The binder covers a patch of a bacterial acyl-CoA thioester hydrolase where exposed β-strands meet a group of loops. The surface is rich in lysine and arginine, with small hydrophobic areas and accessible backbone groups between the charges. The binder is an antibody Fv, made of a heavy-chain variable domain (VH) and a light-chain variable domain (VL). All structures and binding outcomes here are computed, and none has been tested by experiment.

Target sequence: MKKHSTTLRVRYAETDQMGVVYHGNYAQYFEIGRTEWLRSMGVTYKYMEKTGIMLPVISLICNFKKSALYDDVLTVTTQLRKTPSVKIEFEYEITNQNQELICTGSTILAFINKEINKPTRCPKYILEKLEL

Starting design: VH: EVQLQQSGPELVQPGASVKISCKTSGYNFTGRYMHWVKQSHGKSLEWIGGIDPHDGRTSYKQSFKDKATLTVDKSSSTAYMELNSLTSEDSAVYYCATDDLDYWGQGTLVTVSA VL: DILLTQSPAILSVSPGERVSFSCRASQSVVSFLHWFQQRINGSPRLLIEYADDLVSGIPSRFSGSGSGTDFTLTINSVESEDIADYYCQQNLIEPLTFGSGTKLEIK

Folding the sequences together gives this model.
Amino acid sequence: MKKHSTTLRVRYAETDQMGVVYHGNYAQYFEIGRTEWLRSMGVTYKYMEKTGIMLPVISLICNFKKSALYDDVLTVTTQLRKTPSVKIEFEYEITNQNQELICTGSTILAFINKEINKPTRCPKYILEKLEL
Amino acid sequence: EVQLQQSGPELVQPGASVKISCKTSGYNFTGRYMHWVKQSHGKSLEWIGGIDPHDGRTSYKQSFKDKATLTVDKSSSTAYMELNSLTSEDSAVYYCATDDLDYWGQGTLVTVSA
Amino acid sequence: DILLTQSPAILSVSPGERVSFSCRASQSVVSFLHWFQQRINGSPRLLIEYADDLVSGIPSRFSGSGSGTDFTLTINSVESEDIADYYCQQNLIEPLTFGSGTKLEIK
């Protein structure tokens, strides 16, 4: 599956008293990564939601390797784990400006038909844009 | 009409290997993940692993990581499972099934006998 | 791994009776819990997906309920063709896991 990388700079508000990124913020960095991954394939959350499909996170795993610091430049590399069905599964790797491994993780999201509030298969137009 | 047609029964000796095929039709082979499932006689179903035919990536249950090897041939729309170093504990019916477990092969009986 | 515990192991009922199958997960599977029928010498057949969605072509006497960790399959009025083993299965997280099954017998 294609990998996509995006970068971000750690802000002061994302760190705790000791200047270390609070662990909860890594979930937001994963969100940035998967959102940009989808956008690079021509898929946006905004359009998906406009057509009545929600994509909530149903599982999140973070493996912390090394602390990130204020003003670090982090690279979030995102990859699909497998071809989507009712679920879309992403893997993440976060490195700093020195290419040191900061965090790895994964998310499982489910396609939900908002009208009937039930799981549904990945829409065909999304599979086409992902070249699947 | 989706069909998953598996290869026929296998009678093999301990220590041997066997390769089971699962030929598919009626859907886009590279668009759906393929699962493999073991069922020992009189017992429940056990997930072995799966393969994404799009790029050949695999995932295995830990207990099968050194036992099973999953592959695909895109040109023939066929998935394969090879079982190595067979023992009597490997005697079972083996199924292939599509990603949502909504379509199943007919099963392949593997019998390991001395 | 998510353990699915089915009870009882065997259900023996008369035709026309209502029967319920229980499945309990060791941790929440949300609604990613599915029910299968397997007749003797047959492949598993998907009956109910996502806890309560009846699969097209499955008789309406079958229904499912539950969420999280506690799930039930119900046959409102058992027919002789329902003699089979019944399995629950979760596909929230790998490895995919199945319950130990409940055998339905008709007296």

Residues are numbered sequentially along each chain, with no antibody numbering scheme. Binder residues carry the prefix VH or VL, and those without a prefix belong to the target.

In the starting model, VH D99 and VH D100 form salt bridges with target R121, while VL D52 and VL D53 pair with K118, and VL E94 with R81 and K82. VH D52 hydrogen bonds to T83. Nonpolar contact comes from VL F32 and VL L92 near I58, VL Y50 over V86 and P119, VH Y33 against K82, and VH H54 against M1 and L132. This design is the first running best, and each mutant is built on the running best of the moment.

The mutant with VH D100Y is predicted to be a far weaker binder than the running best. The original aspartate, in CDR-H3, forms a salt bridge with target R121. With tyrosine in its place the model finds no reliable binding arrangement, so the new contacts cannot be described. A plausible reading is that the arginine needs a compact negative partner here, and a bulky neutral ring cannot serve. The aspartate stays.

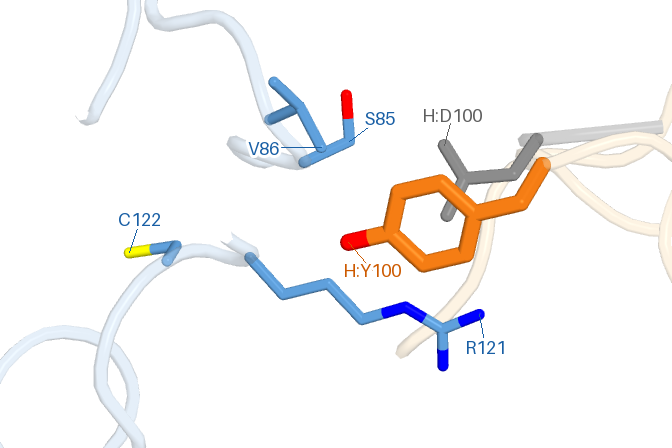
VH D100Y near target S85, V86 and R121, with the old side chain in gray, the new one in orange and the target's residues in blue. Only one of the repeated predictions is pictured each time, with dashes for its possible hydrogen bonds; the text goes by what most predictions agree on, which may be fewer bonds.

For VL L92E, predicted affinity shows a steep decline from the running best. The leucine, in CDR-L3, rests against target I58, and its backbone hydrogen bonds to K87. The glutamate mutant cannot be placed on the target with confidence. Although a lysine is nearby, the edit probably puts a charge where a nonpolar surface is needed, costing both packing and the water that solvates the carboxylate. The leucine is kept.

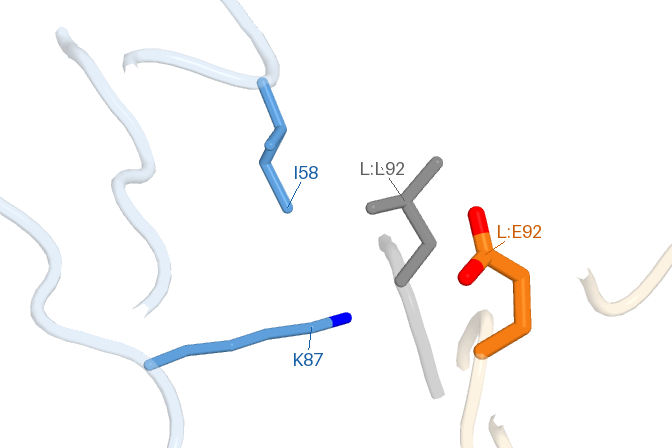
VL L92E beside target I58 and K87.

Under VL D53S, modelled affinity for the target goes up. The aspartate, in CDR-L2, lies against target K118 and forms a salt bridge with it, whereas serine only grazes the lysine. The lost contacts do not explain the gain. One possibility is that neighbouring VL D52 already satisfies K118, making another carboxylate there more of a burden than a help. This mutant becomes the running best.

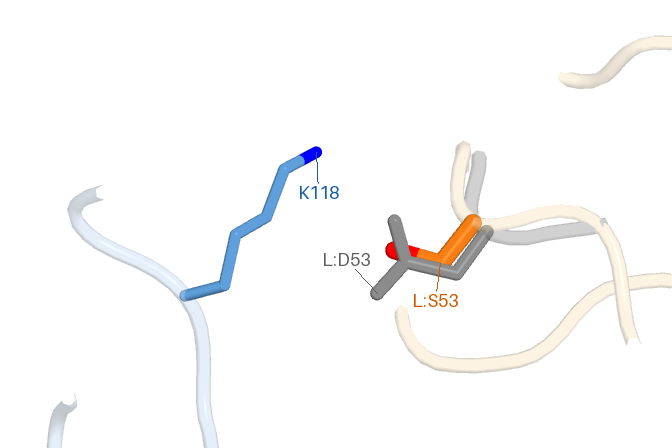
VL D53S next to target K118.

VH D52E/D99Y, compared with the running best, produces looser predicted binding. In CDR-H2, the glutamate preserves the aspartate's hydrogen bonds to the side chain and backbone of target T83, and also reaches M1. In CDR-H3, the tyrosine keeps contact with S85 and adds K82, but gives up the salt bridge to R121. Around that arginine, VL E49 gains a salt bridge and VH R32 is no longer close. Losing the VH D99 charge pair may be the cost, but the edits come together and neither can be singled out. Both are dropped.

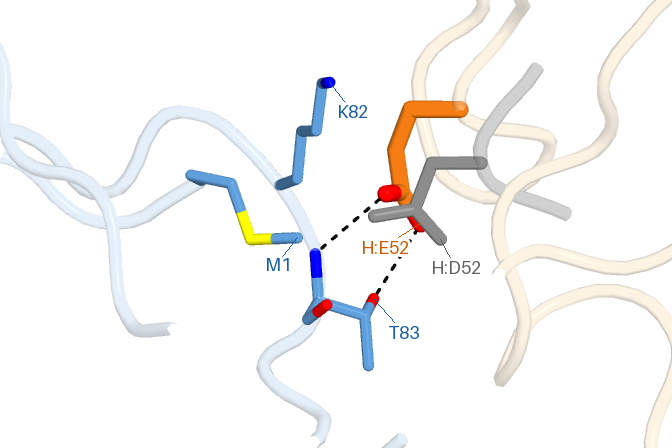
VH D52E with target M1, K82 and T83.

In this model, VH R32E appears to leave the binder worse at binding the target. The arginine, in CDR-H1, sits close to target R121, and reversing its charge turns an apparent repulsion into a salt bridge. However, VH D99 then leaves R121 for K82 and S85, and VL E94 loses its own bridge to K82. The new pair seems to displace existing ones, which shows why a charge must be judged with its whole network. The arginine remains.

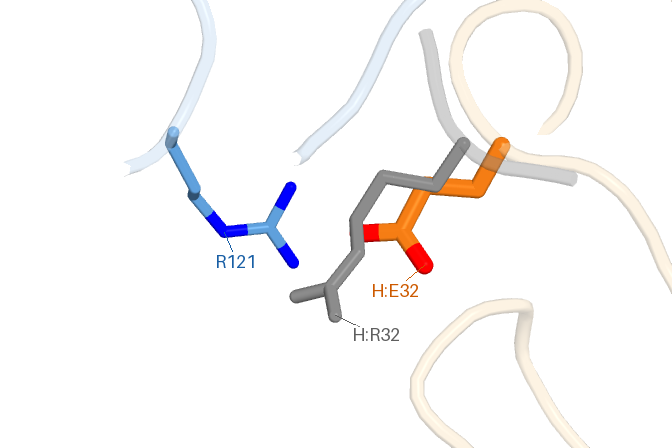
VH R32E beside target R121.

The mutant with VH R57K/VL S31I is predicted to be a stronger binder than the running best. The CDR-H2 arginine hydrogen bonds to the backbone of target L80 and pairs with E91, while the lysine makes only glancing contact with R81 and E91. In CDR-L1, the serine has no consistent partner, but isoleucine packs against P119. Covering the nonpolar proline ring is an attractive explanation, although neither edit is tested alone. Both are carried forward in the new running best.

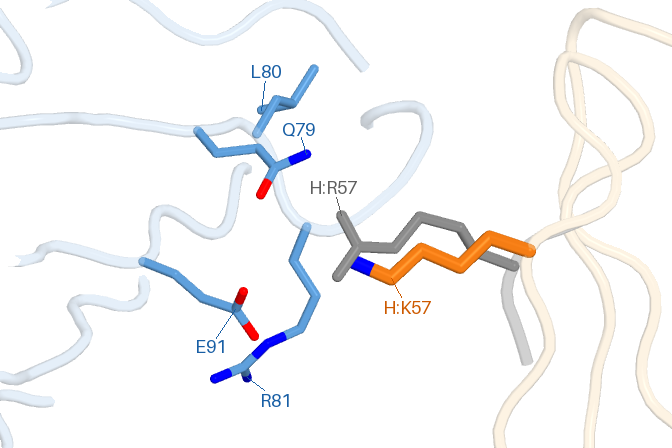
VH R57K among target Q79, L80, R81 and E91.

For VH Y33W/VL I31V, the prediction is a large decline in affinity from the running best. Tryptophan in CDR-H1 lies against target K82 as tyrosine does, and valine still touches P119. Nearby, VH K57 gains a hydrogen bond to the backbone of R81, and VH D55 loses one to the backbone of M1. These modest changes hardly account for so large a drop. The bigger ring may disturb the fit, or the smaller valine may cover the proline less well. Neither edit is retained.

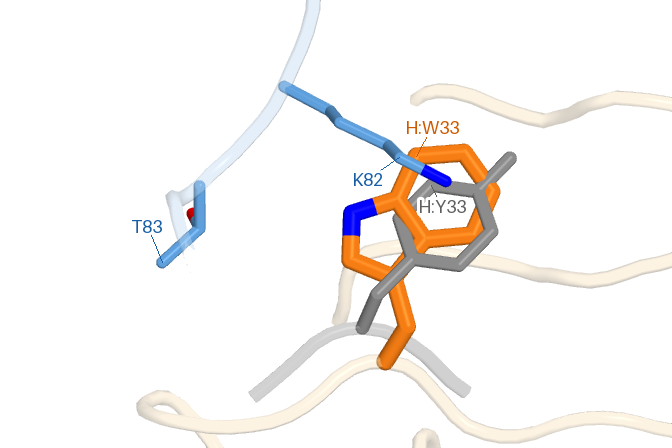
VH Y33W near target K82 and T83.

Under VL I93F, computed affinity for the target rises. The isoleucine, in CDR-L3, only brushes target I108, while phenylalanine packs against both I108 and S59. These residues lie on strands, and the longer, flat side chain probably covers a surface that isoleucine can scarcely reach. Because the edit is made alone, the gain can be assigned to it. It joins the running best.

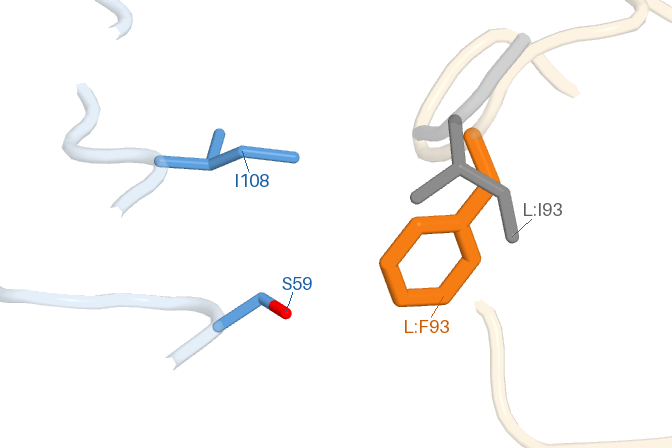
VL I93F with target S59 and I108.

VL Y50I, compared with the running best, produces much looser predicted binding. Both side chains, in CDR-L2, contact target V86 and P119. The mutant even adds contacts elsewhere: VH D100 hydrogen bonds to S85 and lies against R121, and VH D102 forms a salt bridge with R121. The list of partners therefore does not explain the loss. The broad tyrosine ring may simply fit against valine and proline better than a branched aliphatic group. Tyrosine is kept.

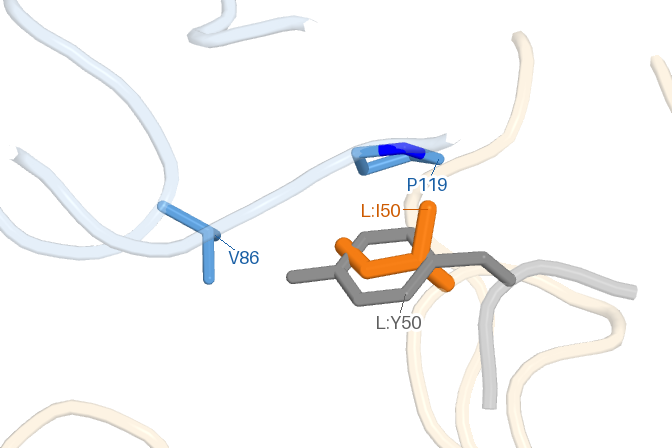
VL Y50I beside target V86 and P119.

In this model, VH D52L appears to leave the binder far worse at binding the target. The aspartate hydrogen bonds to both the side chain and the backbone of target T83. Leucine is similar in shape and touches T83, but its side chain cannot accept hydrogen bonds, so the threonine's polar groups are probably left covered and unsatisfied. VH H54 also loses contact with M1, and VH D99 with S85. The edit is discarded.

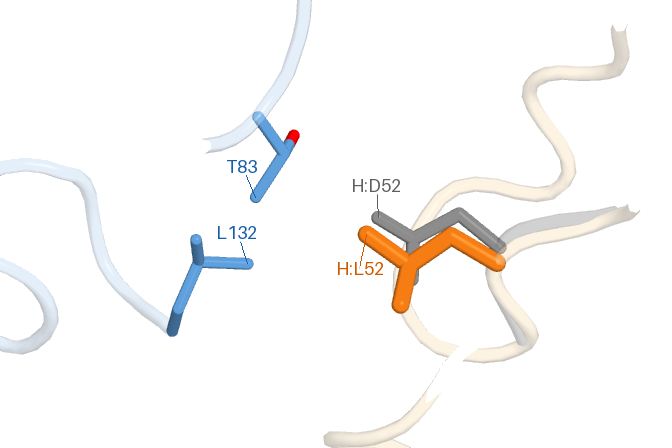
VH D52L near target T83 and L132, with the old binder laid onto the new pose.

The mutant with VH D99E is predicted to be a far weaker binder than the running best. Glutamate preserves the salt bridge to target R121 and the packing against S85, and adds a hydrogen bond to S85, while VH H54 loses contact with M1. These changes give no clear reason for the size of the drop. The extra methylene may force a poorer geometry in CDR-H3, suggesting that length matters here as well as charge. The aspartate stays.

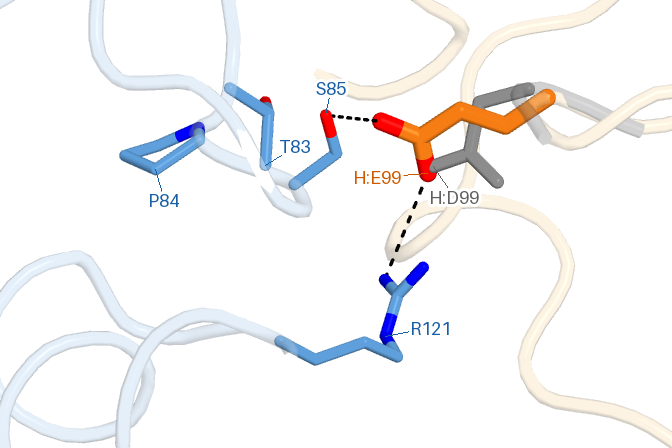
VH D99E among target T83, P84, S85 and R121.

For VL L92G, predicted affinity declines from the running best. Glycine keeps the backbone hydrogen bond to target K87 but has no side chain to lay against I58. A new hydrogen bond from VH N28 to E131 evidently does not compensate. Together with the glutamate mutant, this suggests that the position needs nonpolar bulk, although glycine may also loosen the loop. Leucine is again retained.

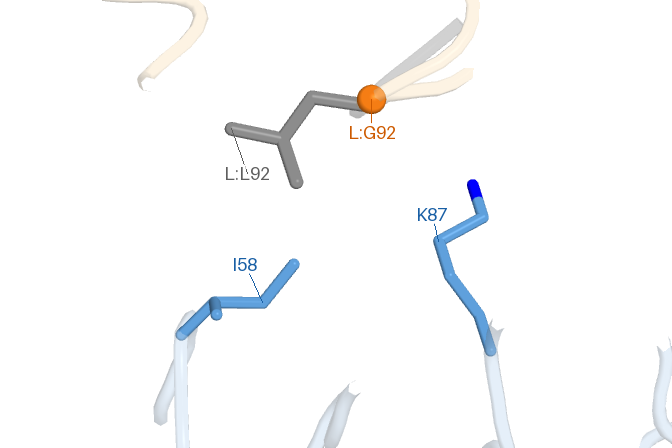
VL L92G beside target I58 and K87.

Under VL V30L/E94Y, modelled affinity for the target falls sharply. At position 30 in CDR-L1, leucine skims target I58 much as valine does. In CDR-L3, tyrosine replaces the salt bridge to K82 with a hydrogen bond. The rest of that loop suffers too: VL L92 loses its backbone bond to K87, and VL F93 no longer packs against S59 and I108, though VH D100 gains a hydrogen bond to S85. A displaced CDR-L3 could explain the result, but either edit might cause it. Both are dropped.

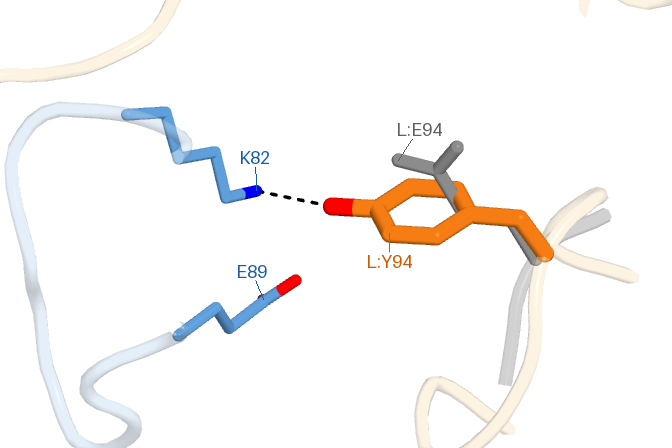
VL E94Y near target K82 and E89.

VL E94P, compared with the running best, produces looser predicted binding. The glutamate's salt bridge to target K82 disappears, and proline finds no lasting partner. Both replacements tried here remove the negative charge, which supports a useful role for that bridge, although proline also restricts the backbone. The glutamate is kept.

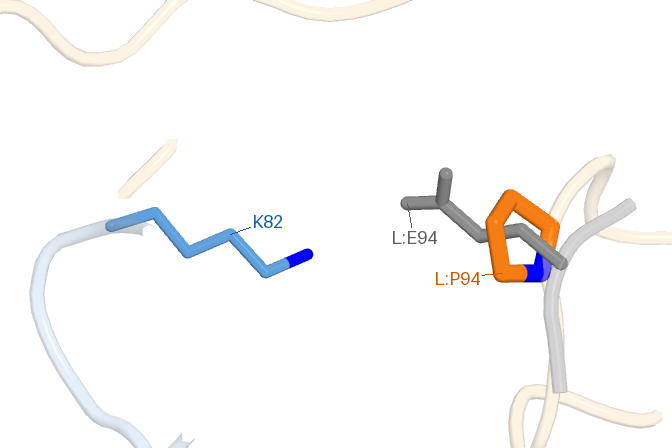
VL E94P beside target K82.

In this model, VH G31D appears to leave the binder about as good at binding the target as the running best. The glycine, in CDR-H1, makes only faint contact with target T83 and R121. The aspartate forms no salt bridge and instead sits near the like charge of E131. The position is probably peripheral enough for water to screen that repulsion. The running best is unchanged.

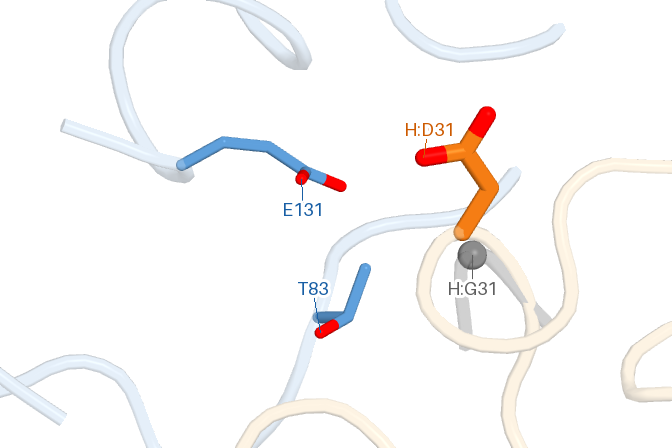
VH G31D near target T83 and E131.

The best design overall carries VH R57K and VL S31I/D53S/I93F. It is predicted to bind far better than the starting design, and its interface is modelled with confidence.

Final design: VH: EVQLQQSGPELVQPGASVKISCKTSGYNFTGRYMHWVKQSHGKSLEWIGGIDPHDGKTSYKQSFKDKATLTVDKSSSTAYMELNSLTSEDSAVYYCATDDLDYWGQGTLVTVSA VL: DILLTQSPAILSVSPGERVSFSCRASQSVVIFLHWFQQRINGSPRLLIEYADSLVSGIPSRFSGSGSGTDFTLTINSVESEDIADYYCQQNLFEPLTFGSGTKLEIK

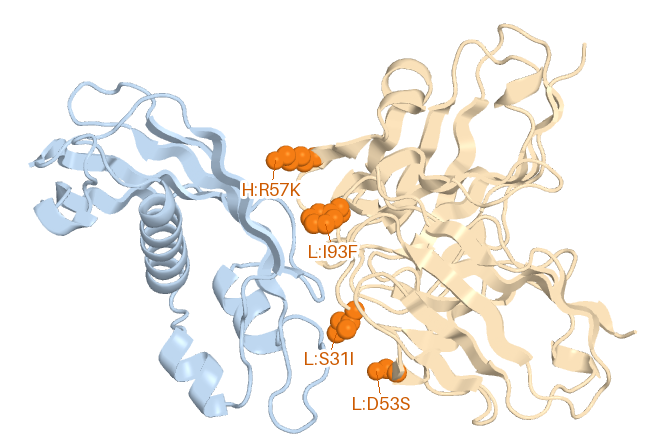
The whole final complex, with the target in pale blue, the binder in pale orange and the side chains that differ from the start as orange spheres.

On this target, the predictions favor well-placed carboxylates combined with close nonpolar packing. The polar side of the interface calls for aspartates at VH 99 and VH 100 facing target R121, an aspartate at VH 52 to hydrogen bond with T83, and a glutamate at VL 94 for K82. The nonpolar side calls for leucine at VL 92 against I58, phenylalanine at VL 93 over S59 and I108, and tyrosine at VL 50 over V86 and P119. Isoleucine at VL 31, lysine at VH 57 and tyrosine at VH 33 belong to the favored design, but their evidence comes only from paired edits. VL D52, VL F32, VL N91 and VH H54 also contact the target and remain untested.

The predictions argue against removing the carboxylates at VH 52, VH 100 and VL 94, lengthening the one at VH 99, charging or truncating VL 92, and losing the ring at VL 50. They also discourage adding acids merely because the target surface is basic: serine is preferred to aspartate at VL 53, arginine to glutamate at VH 32, and aspartate at VH 31 brings no computed gain.